# Mutating a minibinder against a Bacteroides TRAM domain-containing protein

The target is a TRAM domain-containing protein from Bacteroides.

Target sequence: MVKRYPHMAIISIEREAEFESGKYVPSCKSYSLEIKGRYDPDGKTIKKNDTGNEKIVKGSFYSKYVPSIGKIIRIKIESLNIDEPVLSIDYFQTHTIISI

Starting minibinder: SQREERFMALVQRLMNILNAIEEDFEDSGSIESFERLARRARRMVRIIRRIMRRNRLSPFERRVLNQFIFDYQDLEREIRAEIRRERARLAHQ

The predicted pose of the binder on its target:
Amino acid sequence: MVKRYPHMAIISIEREAEFESGKYVPSCKSYSLEIKGRYDPDGKTIKKNDTGNEKIVKGSFYSKYVPSIGKIIRIKIESLNIDEPVLSIDYFQTHTIISI
Amino acid sequence: SQREERFMALVQRLMNILNAIEEDFEDSGSIESFERLARRARRMVRIIRRIMRRNRLSPFERRVLNQFIFDYQDLEREIRAEIRRERARLAHQ
């Protein structure tokens, strides 16, 4: 039986910077969170990174349950030997897509 | 901070339980098992609401826990829809 979400990933989440007493306090801490999903290879889709440069998507990690707790900056999928910075993330009503 | 670490540990536990219910739902084949999983999901909503009532939470923490309530409620709805479909199927035998 083929499972819909057969892969376990560890995402690194950077806490958003915030102001404290009218001053900017940058985040210096990240968290690891284990999530369940499916990685699909790509190599064709083009997306812009944080600096506006176009990159070819190596693949996408689809997950149903991803809490919105900060910026997801890195994803590691041990079973597939993947350890990559996040290129982009799309939050949809029914799932989240993490592209690398 | 210690408070921040405790909250993230709670988040991980809620994620683990949610994923476990979904995995068991995917692997289950009986109405009895579906009913137990649906009750588990509903119970988690009650637990999260109790946590929210008994603790002074930041707006950020409240938003995160409300998202979990939505996710557990959505999972319960999916499971109960499957119960209805399976009961309808058995009624035609």

All structures and binding effects here are model predictions, and experiments might show something different.

## Step 1: M15W

Met15, in the binder's first helix, lies against the target's strand residue Leu33 and loop residues Tyr65 and Pro67. With tryptophan in its place, the modelled interface deteriorates sharply. Trp15 keeps Tyr65 but trades Leu33 and Pro67 for the target's Ile35 and Lys36. The rigid ring probably cannot settle where the flexible methionine fits. Met15 stays.

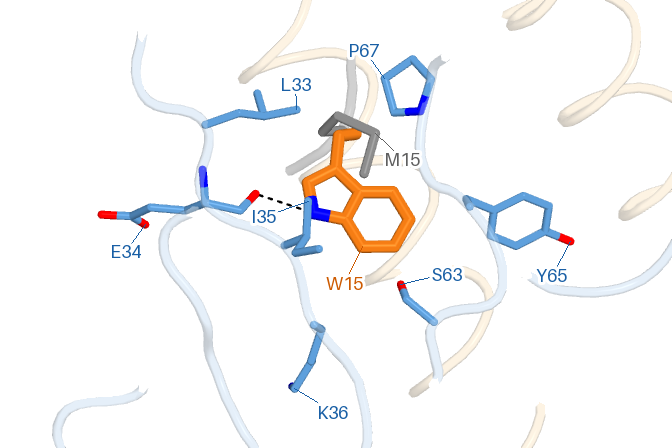
M15W near target Leu33, Ile35, Lys36, Tyr65 and Pro67, with the old side chain gray, the new one orange and target residues blue. Here and below, any dashes link polar atoms that lie close in one sampled model; only those that persist from model to model count as bonds in the text.

## Step 2: D27N and D71R

The binder's Asp27 grazes target Lys3, while Asp71, in the third helix, rests against target Tyr65. Predicted binding is essentially unchanged. Asn27 has no lasting contact, and Arg71 keeps Tyr65 but brings a positive charge near target Lys64. New links from binder Arg63 to target Glu18 and from binder Gln67 to target Ser68 may offset that repulsion. Neither mutation is kept.

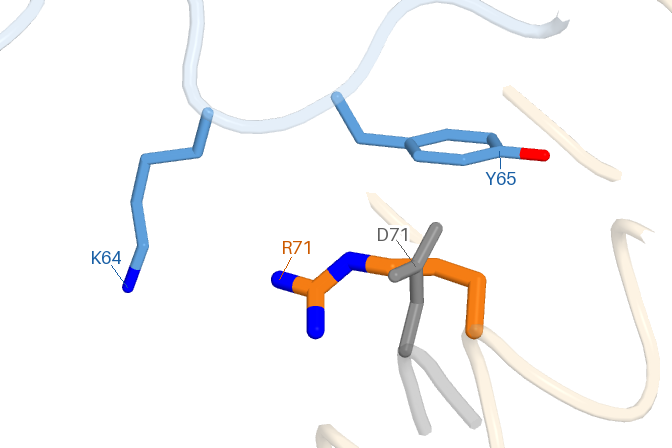
D71R beside target Lys64 and Tyr65.

## Step 3: E23R and D74E

Binder Glu23 forms salt bridges with the target's Lys3 and Lys36, and Asp74 only brushes target Lys64. The pair gives a predicted gain and becomes the best design so far.

The new side chains do not explain it: Arg23 hardly reaches Lys36, and Glu74 holds no steady contact. Neighbours may benefit, since binder Glu22 now meets target Tyr65 and binder Glu26 hydrogen-bonds to the backbone of target Tyr5.

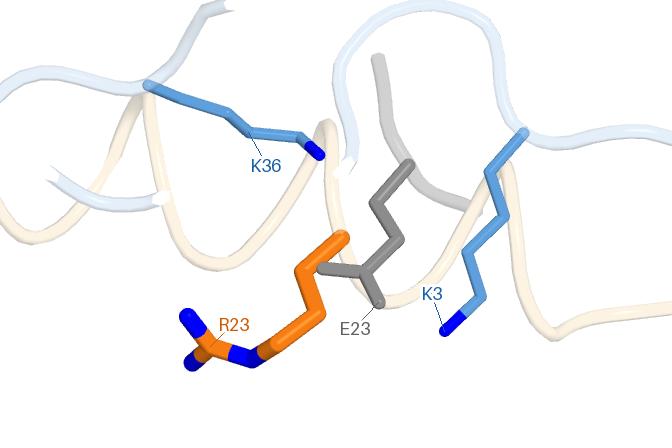
E23R with target Lys3 and Lys36.

## Step 4: E22R and E26V

Binder Glu22 lies against target Lys36 and Tyr65. Glu26 pairs with Lys36 as well as bonding to the Tyr5 backbone. The double mutant is expected to be a much weaker binder and is dropped.

The pose shifts, Arg22 ends up against target Thr94, Val26 makes no stable contact, and binder Met8 and Phe60 both leave target Ile69. Valine cannot supply glutamate's polar bonds, and arginine may be unwelcome beside Lys36, so either could be responsible.

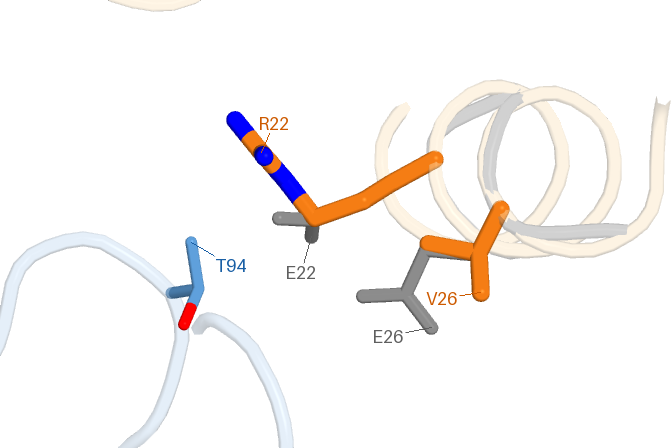
E26V and E22R with target Thr94, the old binder laid onto the new pose.

## Step 5: E4Q and E78L

Each of these binder glutamates holds a salt bridge: Glu4 with target Arg15, and Glu78 with target Lys64. Glu4 also hydrogen-bonds to target Tyr31. Predicted binding is reduced, so both glutamates remain.

Gln4 retains only the Tyr31 bond, and Leu78 scarcely touches Lys64, which pairs with binder Glu22 instead. Removing two charge pairs plausibly costs something, though their shares cannot be separated.

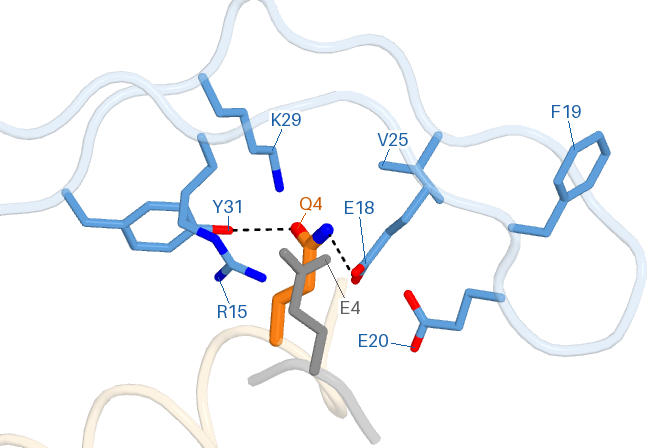
E4Q among target residues including Arg15 and Tyr31.

## Step 6: V11L and L75Y

Binder Val11 sits at the edge of contact with target Leu33, Pro67 and Ile69, and Leu75 skims target Tyr65. The result is a predicted loss, and the pair is discarded.

Both larger side chains reach the target, Leu11 at Ile69 and Tyr75 at Tyr65, while binder Glu22 moves from Tyr65 to target Tyr5. The added bulk may displace existing packing, but the contacts give no clear cause.

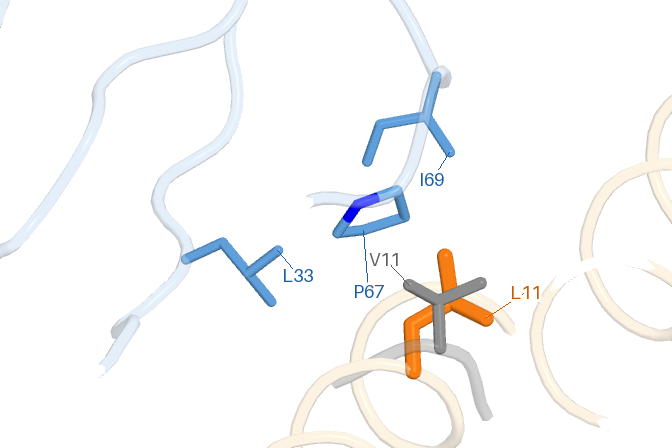
V11L facing target Leu33, Pro67 and Ile69.

## Step 7: Q12R

Gln12, in the binder's first helix, leans on target Leu33. With arginine here the modelled interface improves, and the mutation is carried forward.

Arg12 keeps Leu33 and hydrogen-bonds to the backbone of target Ser32. Its long stem can cover a hydrophobic side chain while its tip reaches the strand's backbone, which likely explains the gain. Binder Phe25 also picks up target Met1.

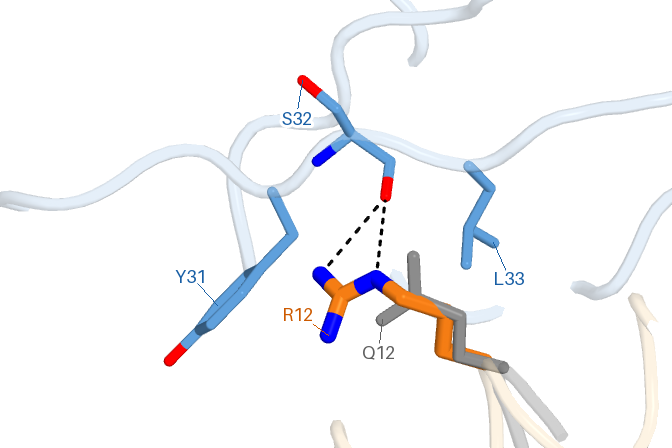
Q12R beside target Tyr31, Ser32 and Leu33.

## Step 8: E22M and D71Y

Binder Glu22 now lies against target Tyr5 and Lys36, and Asp71 against Tyr65. This variant is expected to be a stronger binder and becomes the best design so far.

Met22 spans Tyr5, Lys36 and Tyr65. Tyr71 covers the target's Tyr65, Val66 and Pro67 and hydrogen-bonds to the Val66 backbone. Both mutations replace an acid with a side chain better suited to rings and other nonpolar surfaces, and either or both may supply the gain.

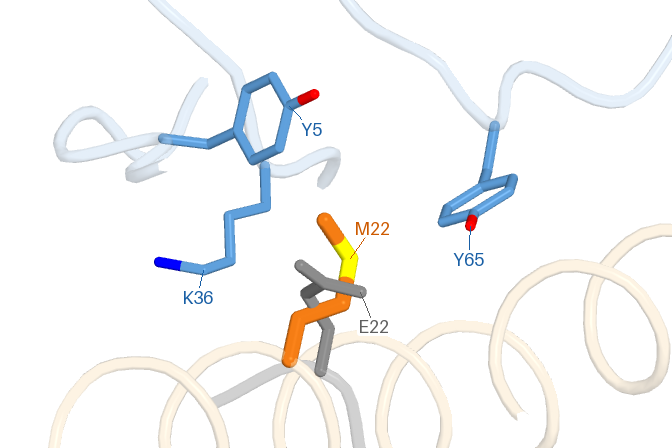
E22M with target Tyr5, Lys36 and Tyr65.

## Step 9: E4M and M15F

Binder Glu4 has its polar bonds to target Arg15 and Tyr31, and Met15 now touches target Leu33, Ile35 and Tyr65. A large predicted loss follows, and neither mutation is retained.

Met4 merely rests against Arg15. Phe15 keeps methionine's partners and adds target Pro67, but binder Met22 loses target Tyr5 and binder Glu26 loses its packing with target Arg4. As with tryptophan, a ring at position 15 may disturb how the helix sits, although M15F is not isolated here.

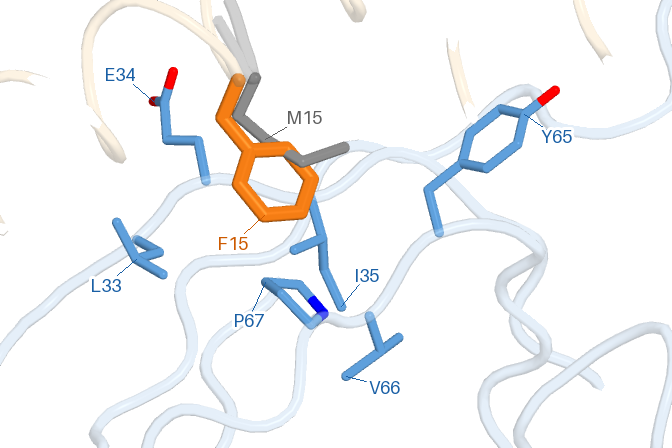
M15F among target residues including Leu33, Ile35, Tyr65 and Pro67.

## Step 10: M15W and R23Y

Binder Met15 sits among target Leu33, Ile35 and Tyr65, while Arg23 only grazes the target's Met8 and Lys36. Predicted binding is greatly reduced, and the pair is set aside.

Trp15 adds target Val66, Pro67 and a bond to the Glu34 backbone, and Tyr23 meets Lys36. However, binder Asn19 loses target Met8 and its own bond to Glu34, and binder Met22 leaves Tyr5. Given step 1, tryptophan is the likelier cause, apparently gaining contacts at its neighbours' expense.

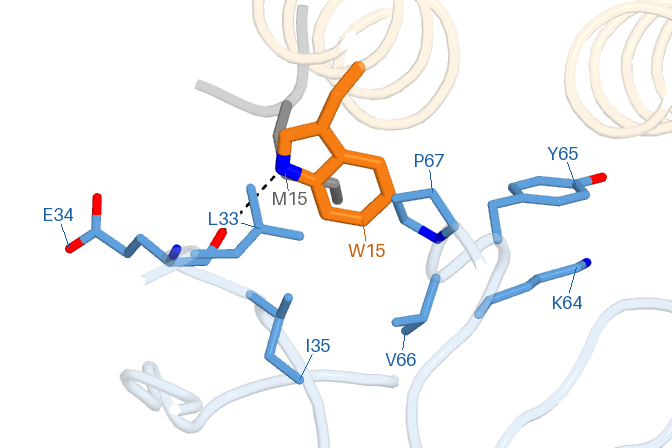
M15W with target Leu33, Glu34, Ile35 and the loop from Lys64 to Pro67.

## Step 11: M15L

Leucine replaces binder Met15 at its site against target Leu33, Ile35 and Tyr65. The modelled interface is about as good as before. Leu15 touches Leu33 and Pro67, and binder Val11 regains Leu33. An aliphatic side chain of similar size seems to fit where the rings do not. With no clear gain, Met15 stays.

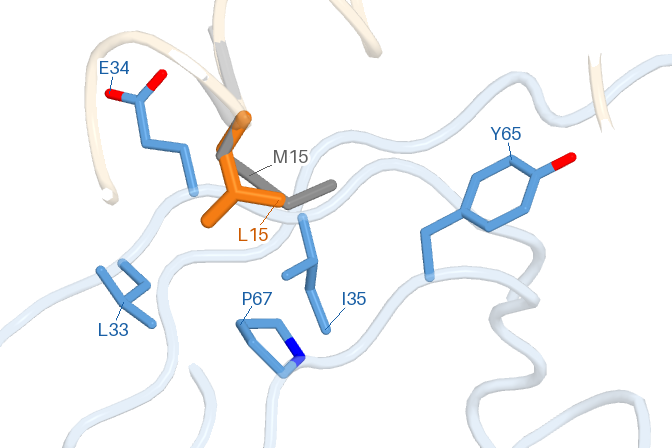
M15L near target Leu33, Ile35, Tyr65 and Pro67.

## Step 12: N19K and M22L

Binder Asn19 touches target Met8 and bonds to the Glu34 backbone, while Met22 reaches target Tyr5, Lys36 and Tyr65. The modelled interface deteriorates badly, so both mutations are dropped.

Lys19 keeps asparagine's contacts and adds a salt bridge to Glu34, but also lies against the positive Lys36. The shorter Leu22 misses Tyr5, and binder Glu82 loses its bond to the backbone of target Met1. Charge crowding, lost reach or both could outweigh the new salt bridge.

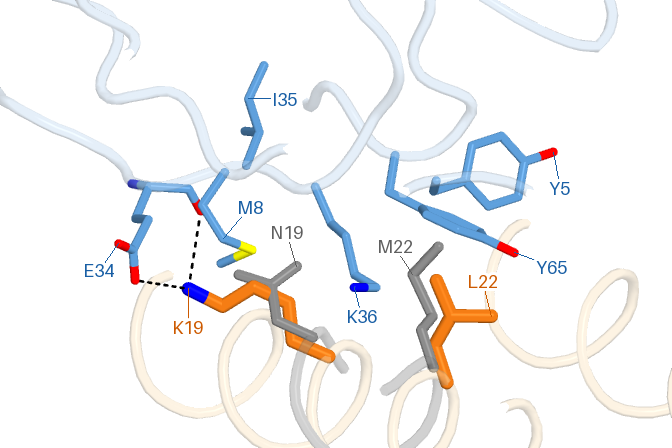
N19K and M22L with target Tyr5, Met8, Glu34, Lys36 and Tyr65.

## Step 13: E4P

Binder Glu4, near the start of the first helix, forms a salt bridge with target Arg15 and a hydrogen bond with Tyr31. Proline leaves predicted binding about the same and is not adopted.

Pro4 only rests against Arg15, so glutamate's polar bonds appear dispensable, and proline is often tolerated in a helix's first turn. This points suspicion toward E78L in step 5 and M15F in step 9, without proving either responsible.

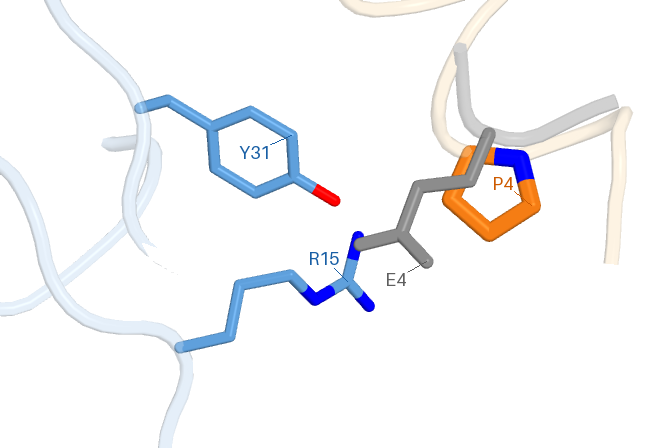
E4P with target Arg15 and Tyr31.

## Step 14: R23K and F60W

Binder Arg23 has only faint contact with target Met8 and Lys36, and Phe60, in the third helix, lies against target Ile69. There is no clear predicted gain or loss, and the pair is not carried forward.

Lys23 remains peripheral. Trp60 keeps Ile69, bonds to its backbone and reaches target Arg15. This site seems to have room for a larger ring, with no evident benefit.

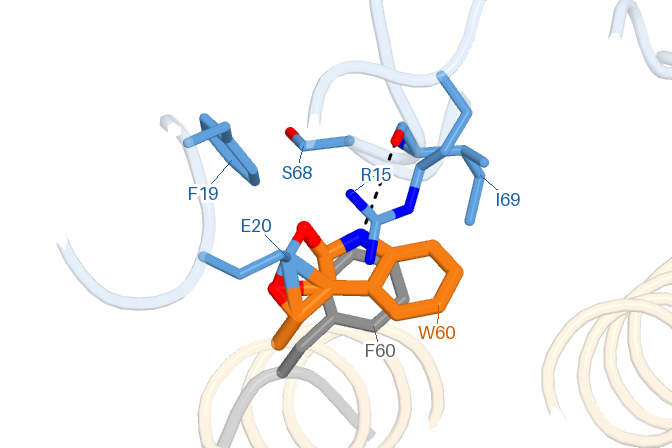
F60W near target residues including Arg15, Ser68 and Ile69.

## Step 15: L18F and Q67D

Binder Leu18 touches target Tyr65. Gln67 lies along target Pro67 and Ser68, hydrogen-bonding to both the serine's side chain and its backbone. The variant is expected to be a weaker binder and is discarded.

Phe18 still meets Tyr65, but binder Met15 loses it. Asp67 barely reaches the loop, probably because it is too short. The missing hydrogen bonds and crowding around Tyr65 are both plausible causes.

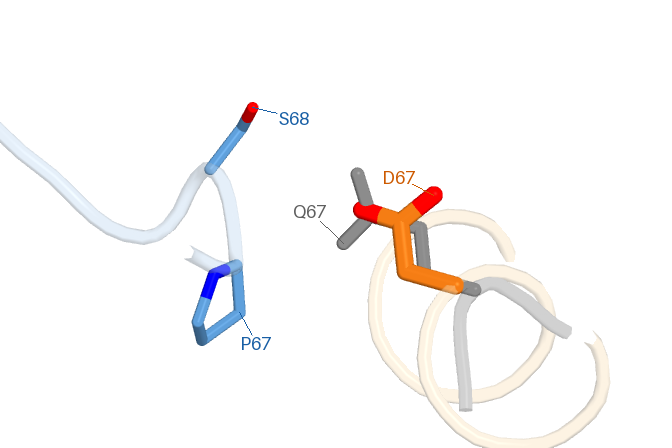
Q67D with target Pro67 and Ser68.

## Step 16: F25Y

Binder Phe25 rests against Val2 at the target's N-terminus. With tyrosine, predicted binding is effectively unchanged. Tyr25 keeps the same contact, and its hydroxyl finds no target partner, suggesting that the ring does the work. Phe25 stays.

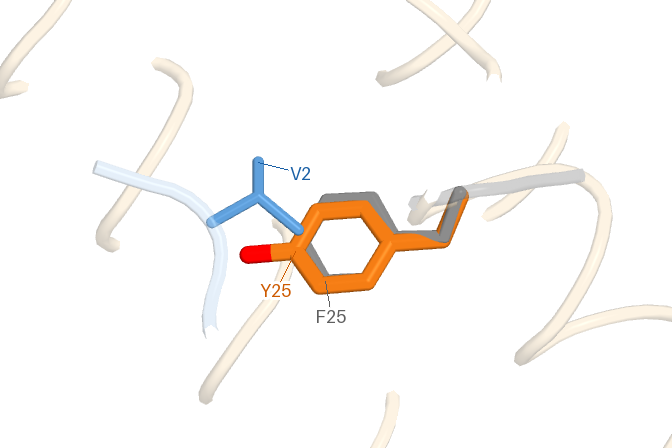
F25Y beside target Val2.

## The final design

The best design overall comes from step 8 and carries Q12R, E22M, E23R, D71Y and D74E. Its modelled interface is confidently predicted and much improved over the start.

Final sequence: SQREERFMALVRRLMNILNAIMRDFEDSGSIESFERLARRARRMVRIIRRIMRRNRLSPFERRVLNQFIFYYQELEREIRAEIRRERARLAHQ

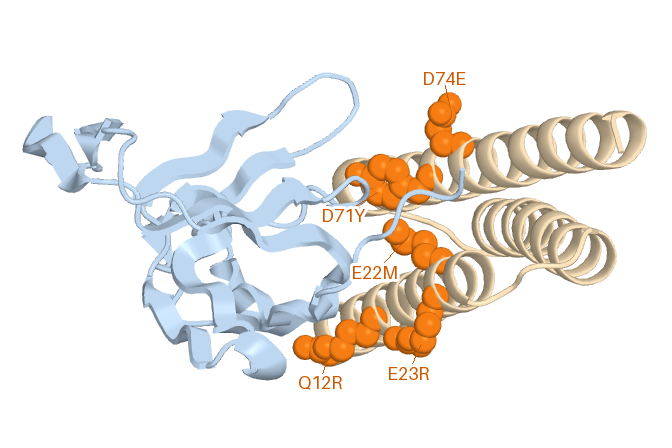
The final complex, with the target pale blue, the binder pale orange and side chains that differ from the start as orange spheres.

## What this target wants from a binder

The predictions favor nonpolar coverage of the target's Leu33 and Ile35 strand and its Tyr65 to Ile69 loop. Binder position 15 suits methionine or leucine. Around it, Leu18 meets Tyr65, while the binder's Met8, Phe60 and Val64 cover Ile69. The flexible Met22 and aromatic Tyr71, favored as a pair, add packing around Tyr65, and a ring at position 25 covers target Val2.

They also favor polar side chains that reach the target's backbone. Arg12, bonding to Ser32, is the only gain traced to a single mutation. The final model also links binder Asn19 to Glu34, Glu26 to Tyr5 and Gln67 to Ser68. Acids at binder positions 26 and 78 pair with target Lys36 and Lys64, and seem worth keeping, although each is replaced only alongside another mutation. The original salt bridges at positions 4 and 23 appear optional.

The clearest thing to avoid is tryptophan at binder position 15, and probably phenylalanine too. Paired mutations also counsel caution with positive charge at 19 or 22, shorter side chains at 22 or 67, and extra bulk at 11, 18 or 75. In these models, a new contact is no guarantee of a gain, especially when neighbouring residues lose theirs.